Biochemist: How does a small helical protein grip a surface that mixes greasy side chains with polar and charged groups? Our target is the CxC2-like cysteine cluster KDZ transposase-associated domain-containing protein from Sphaerobolus stellatus.

Target sequence: MYEQEVPLEELQCCIRCDSTAACFDCMDCDLPGLYCRECLLHSHRFLPCHHVRKWTGEMFTSTTLVALGLVFTMGHNGDPCPHIYSDGGPQEMIFVDTNGIHEVKVGWCWCAKARSPTLQLFASHYFPASMLRPRNAFKFRVLKYFQMLNNVARTTPWDFVDTMTRLTNIINPRSLPVSRV

Starting minibinder: SEELYFKIRLNVFYILIEVFEKNRGKSAEEILEEMMKAIRQFFVEKGISEEIYESMKEYLRQMAEIYIEQNMQ

The two are predicted to dock like this:
Amino acid sequence: MYEQEVPLEELQCCIRCDSTAACFDCMDCDLPGLYCRECLLHSHRFLPCHHVRKWTGEMFTSTTLVALGLVFTMGHNGDPCPHIYSDGGPQEMIFVDTNGIHEVKVGWCWCAKARSPTLQLFASHYFPASMLRPRNAFKFRVLKYFQMLNNVARTTPWDFVDTMTRLTNIINPRSLPVSRV
Amino acid sequence: SEELYFKIRLNVFYILIEVFEKNRGKSAEEILEEMMKAIRQFFVEKGISEEIYESMKEYLRQMAEIYIEQNMQ
């Protein structure tokens, strides 16, 4: 008699839609379970700073929401803006949160009443590191944590900026050898 | 320079947080007025030029307006 074992993947139906294609785990969600790709992206449309991994049938391997196709869109309730003004669509950025560093593709709003991209980020609780070409942004709670730590250490917000500038340089390691381990 | 503008924007962000908390219960217009007063005092205290203030004033006002919108709810 042939006995069919239930593979790990089969036991892991998508927690949102019951698809048997569930293989993605969010390491930052409080809800246990696996998602299919479509439900993962939908559930994370406003949560770009979550780390995810893929179950291969034997082990988890690292991946990113951006690699799975997530675009963090500004305005339009998470839908792409119907007006396209920028070169080549969504912009790649690095977001810093309390749980680490995240690659994010940002889709801007280009409607006539839209604020500048840096103010769109600010409205989404992200503080851009630069005004000219914002390649990095800090989630507000990172900055609030650092302010609280500096208040305990009796530093001022003005002096704290030097710390954040050093962290920005570390996070953007263009001038550092990346492959040195 | 970008470093100076970052310092200004970050200090303004902390001013917005503090002023909003101290003025809970007031109207959005009252809170905005208090925020803009505190921002102006910050520029004077740090010796930041009037030219830089005038160049940033509208941007900083929009930061304050956005912060109020997000936190009045």

Structural biologist: All structures and binding outcomes here come from computation, not measurement. The binder has 73 residues, so any higher number belongs to the target.

Biochemist: How does Leu10Trp + Met63Trp affect the favourability of binding?

Structural biologist: It is predicted to fall sharply. Leu10 sits against target Phe127, Leu143 and Val161, and Met63 against Phe122. With both tryptophans, no reliable bound arrangement emerges, perhaps because the rings are too bulky. The start remains the working design.

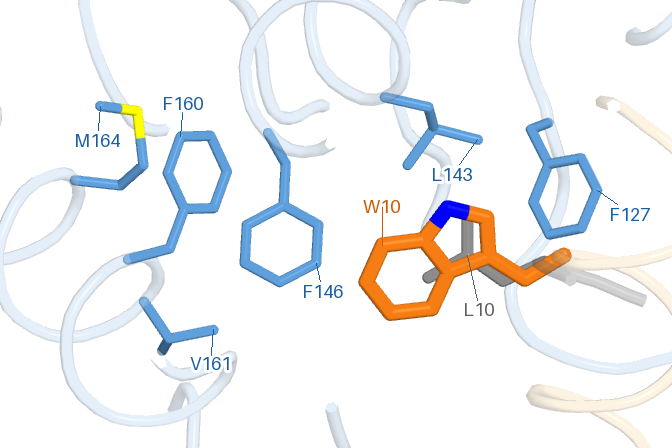
Leu10Trp near target Phe127, Leu143 and Val161, with the old side chain gray, the new one orange and target residues blue. Throughout, dashed lines are the polar contacts of just the one model drawn; the text follows the consensus of the predictions, so the two can differ.

Biochemist: With Tyr5Glu + Ile52Leu, does the binder hold on any differently?

Structural biologist: Yes, it is predicted to hold better, and both edits enter the working design. Neither position touches the target consistently before or after, so contacts don't explain the gain.

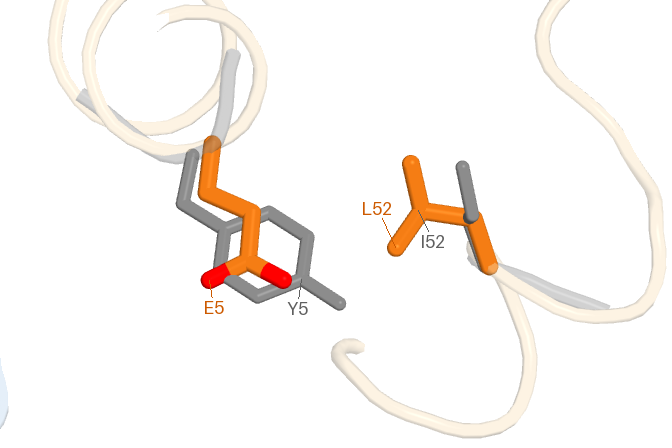
Tyr5Glu + Ile52Leu, with no target residue close enough to draw.

Biochemist: Does Phe6Ile + Tyr59Leu tend to improve or spoil binding?

Structural biologist: It spoils predicted binding badly. Position 6 keeps target Ala129 but loses Phe127. Leu59 still meets Leu119 and Met131, but cannot make tyrosine's hydrogen bond to Thr118. Either loss could matter.

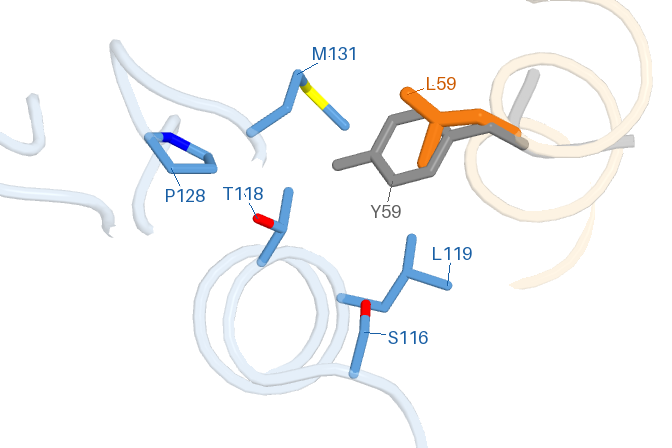
Tyr59Leu near target Thr118, Leu119 and Met131.

Biochemist: Is Phe6Val + Arg9Lys + Leu10Val + Tyr14Phe an upgrade or a downgrade?

Structural biologist: A large predicted downgrade, with no dependable placement. The original residues cover target Phe127, Met131 and Leu143, and Tyr14 hydrogen-bonds to Leu143's backbone. Trimming them together probably removes too much of the first helix's binding face.

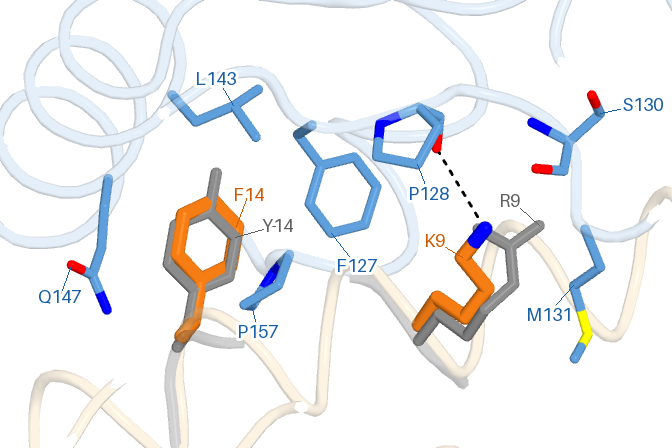
Arg9Lys + Tyr14Phe near target Phe127, Met131, Leu143 and Gln147.

Biochemist: Is the effect of Tyr59Arg + Glu69Gly on affinity positive, negative or null?

Structural biologist: Strongly negative, as computed. Arg59 retains target Met131 but loses Thr118 and Leu119, suggesting that a flexible, charged chain replaces the ring poorly. Gly69 gives up a faint contact with Arg115 and may also loosen the helix.

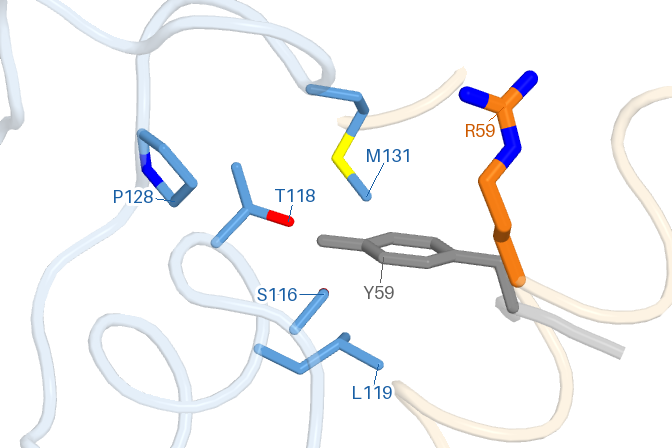
Tyr59Arg near target Thr118, Leu119 and Met131.

Biochemist: Assume Glu3Met + Leu4Phe + Leu16Ala + Gln70His. Is binding predicted to drop?

Structural biologist: Yes, it is predicted to drop steeply. Met3 gains target Thr165 and His70 hydrogen-bonds to His125, but position 4 nearly loses Trp158, and Ala16 no longer grazes Phe122. Added contacts need not mean a better design.

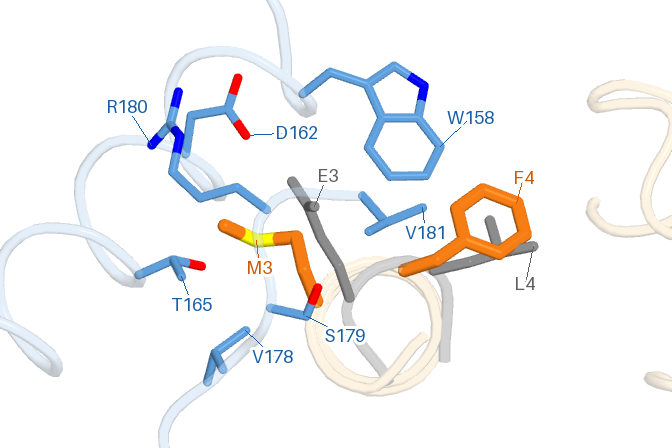
Glu3Met + Leu4Phe near target Trp158 and Thr165.

Biochemist: What does Arg9Leu + Tyr67Trp do to the favourability of binding?

Structural biologist: It goes up in the prediction, and both edits join the working design. Arg9 rests only on target Met131, whereas Leu9 also reaches Phe127 and Ser130. Tyr67 just brushes Phe122, while Trp67 lies against Phe140. Both plausibly suit these greasy patches. Binder Glu5 now also meets Ser130 and hydrogen-bonds to Met131's backbone.

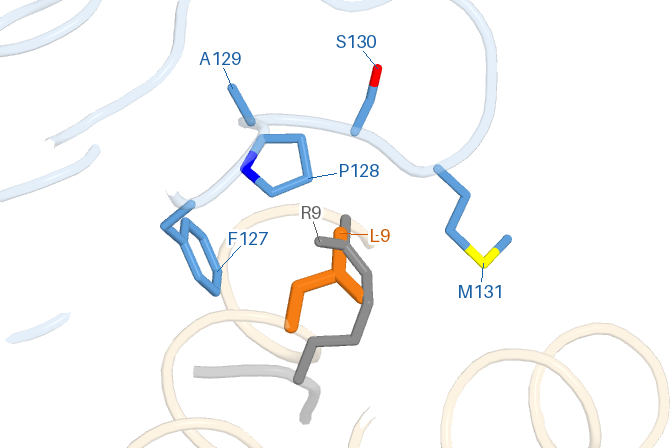
Arg9Leu near target Phe127, Ser130 and Met131.

Biochemist: If we swap in Tyr14Phe + Glu65Asp, does the grip change?

Structural biologist: Yes, the modelled grip weakens. Phe14 still touches target Leu143 and Gln147 but lacks the hydroxyl for the backbone hydrogen bond. The shorter Asp65 loses a salt bridge to Arg115. Each conservative edit removes a polar link, and this trial cannot separate their effects.

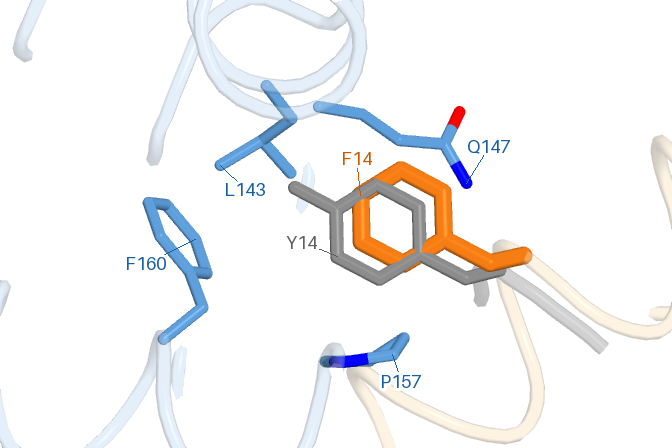
Tyr14Phe near target Leu143, Gln147, Pro157 and Phe160.

Biochemist: Would Glu5Gln + Leu16Val improve binding or spoil it?

Structural biologist: It is expected to spoil it. Gln5 keeps glutamate's contacts, and Val16 loses only a glancing touch on target Phe122, so contacts explain little. The lost charge or valine's poorer fit in helices might contribute.

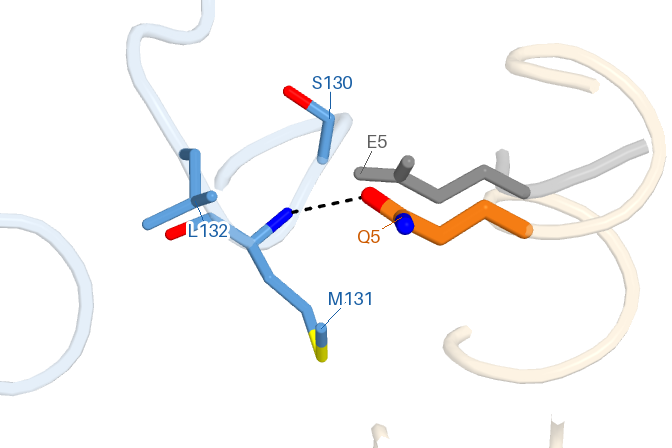
Glu5Gln near target Ser130 and Met131.

Biochemist: Upgrade or downgrade for Leu9Val + Asn11Leu + Met63Asp + Glu65Gln?

Structural biologist: A severe predicted downgrade, leaving the binder's position uncertain. In the working design, Leu9 meets target Phe127, Asn11 meets Trp158 and Val161, Met63 meets Phe122, and Glu65 pairs with Arg115. Aspartate's charge beside Phe122 is one suspect among several.

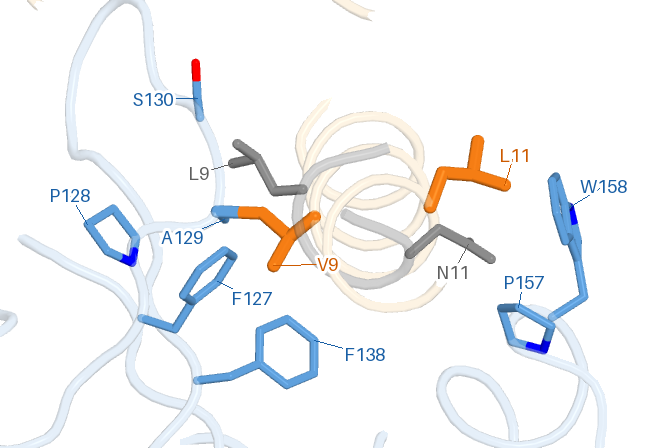
Leu9Val + Asn11Leu near target Phe127, Ser130 and Trp158.

Biochemist: Is Leu9Met + Met63Glu positive, negative or null for affinity?

Structural biologist: Very negative in the prediction, with no trustworthy complex. Met9 stays hydrophobic, while Glu63 puts a carboxylate where methionine touches target Phe122. Burying charge is costly, so I suspect Glu63, though it isn't isolated.

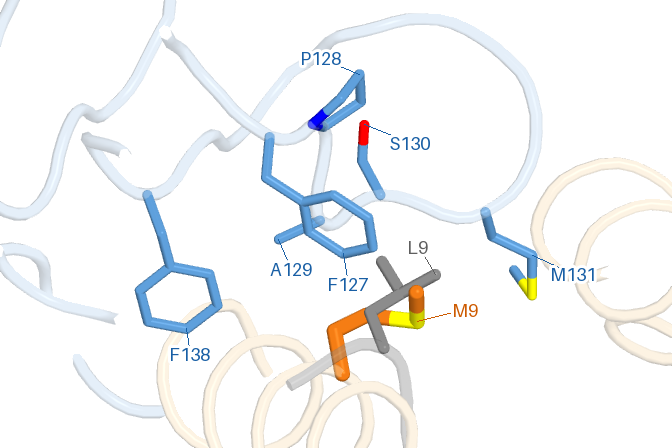
Leu9Met near target Phe127, Ser130 and Met131.

Biochemist: Suppose we introduce Asn11Val + Met63Gln. Should binding drop?

Structural biologist: Yes, a large drop is predicted, again without a convincing placement. Even a neutral amide may be too polar against target Phe122, although replacing Asn11 beside Trp158 and Val161 could also hurt.

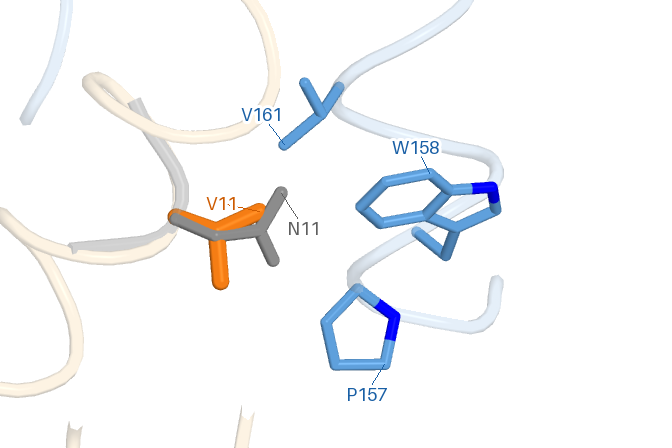
Asn11Val near target Trp158 and Val161, with the variant laid onto the earlier design's pose.

Biochemist: How does binding favourability respond to Glu5Leu + Glu65Gln?

Structural biologist: It falls a long way, as computed. Leu5 loses target Ser130 and Met131, including the backbone hydrogen bond, and neutral Gln65 loses the Arg115 salt bridge. These spots appear to need polar pairing.

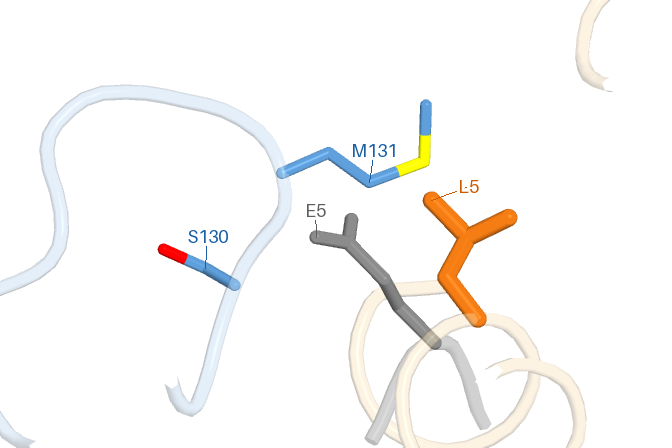
Glu5Leu near target Ser130 and Met131.

Biochemist: Does Ser1Asn + Glu18Asp + Phe42Tyr + Gln70Leu change the binder's hold?

Structural biologist: Yes, the predicted hold improves, and the working design takes all four. Position 70 trades hydrogen bonds with target Ala123 and His125 for leucine resting against His125, and binder Trp67 gains Phe122. Positions 1 and 18 make no consistent contact, while binder residues 7 and 42 let go of Trp158. Better nonpolar packing may outweigh the losses, but no single edit can be credited.

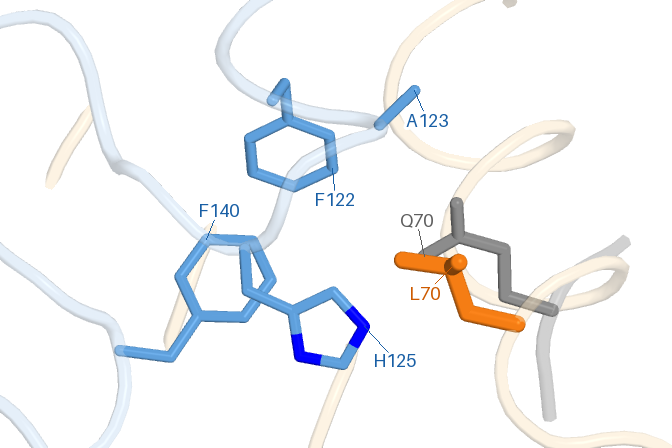
Gln70Leu near target Phe122, Ala123, His125 and Phe140.

Biochemist: Does Glu5Ser + Ile66Ser help or harm binding?

Structural biologist: It greatly harms predicted binding. Ile66 spans target Arg115, Leu119, Phe122 and Ala123, whereas serine keeps only Phe122. Ser5 loses Ser130 and Met131, the binder shifts, and its Phe6 leaves Phe127. Serine seems too small for either role.

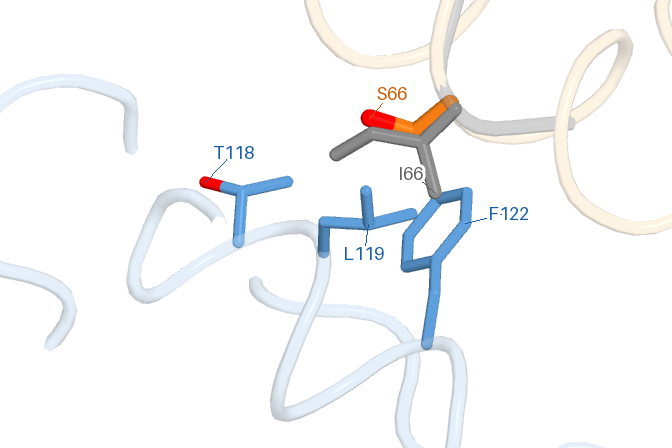
Ile66Ser near target Thr118, Leu119 and Phe122, with the old binder laid onto the new pose.

Biochemist: Is Glu5Ala + Phe13Lys + Tyr14His + Glu69Ala an upgrade or a downgrade?

Structural biologist: A major predicted downgrade, with the binder docked differently. Phe13 nestles among target Phe122, Phe127, Phe140 and Leu143, probably a poor home for a charge, and lysine keeps only Phe127 of these. The backbone hydrogen bonds made by Glu5 and Tyr14 also vanish, as does Glu69's salt bridge to Arg115.

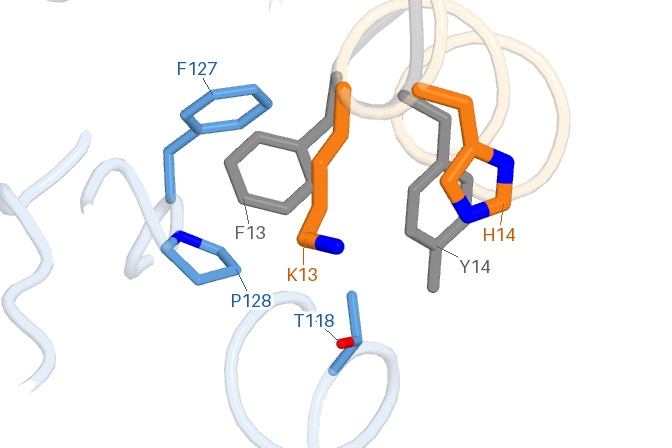
Phe13Lys + Tyr14His with target Thr118, Phe127 and Pro128, the old binder laid onto the new pose.

Biochemist: Which design comes out best overall?

Structural biologist: The one carrying Ser1Asn + Tyr5Glu + Arg9Leu + Glu18Asp + Phe42Tyr + Ile52Leu + Tyr67Trp + Gln70Leu. It is predicted to bind far better than the start, with a confidently modelled interface.

Final sequence: NEELEFKILLNVFYILIDVFEKNRGKSAEEILEEMMKAIRQYFVEKGISEELYESMKEYLRQMAEIWIELNMQ

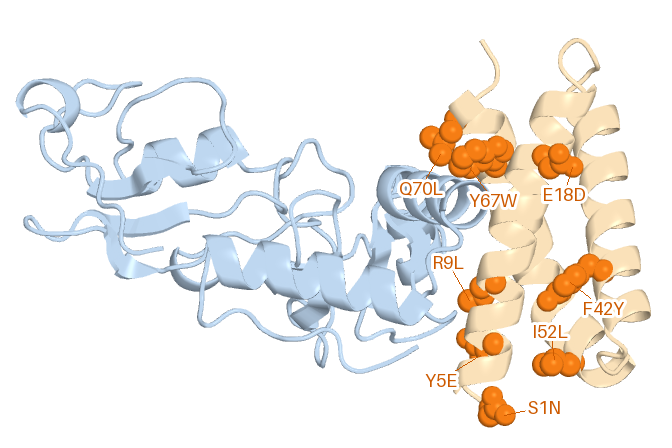
The final complex, with the target pale blue, the binder pale orange and side chains that differ from the start as orange spheres.

Biochemist: So what does this target want from a binder?

Structural biologist: The predictions favour two helices covering its hydrophobic patch around Phe122, Phe127, Phe140 and Leu143. The binder's first helix supplies aromatic Phe6 and Phe13 with aliphatic Leu9 and Leu10. Its third supplies nonpolar Met63, Ile66, Trp67 and Leu70.

They also favour specific polar links: Glu5 to the target's Met131 backbone, Tyr14 to the Leu143 backbone, Tyr59 to Thr118, and a glutamate at 65 or 69 within reach of Arg115.

They disfavour shrinking the hydrophobic anchors, removing those polar links, putting charge at 13 or polarity at 63, and placing tryptophan at both 10 and 63. Since every trial combines edits, each of these preferences remains an inference.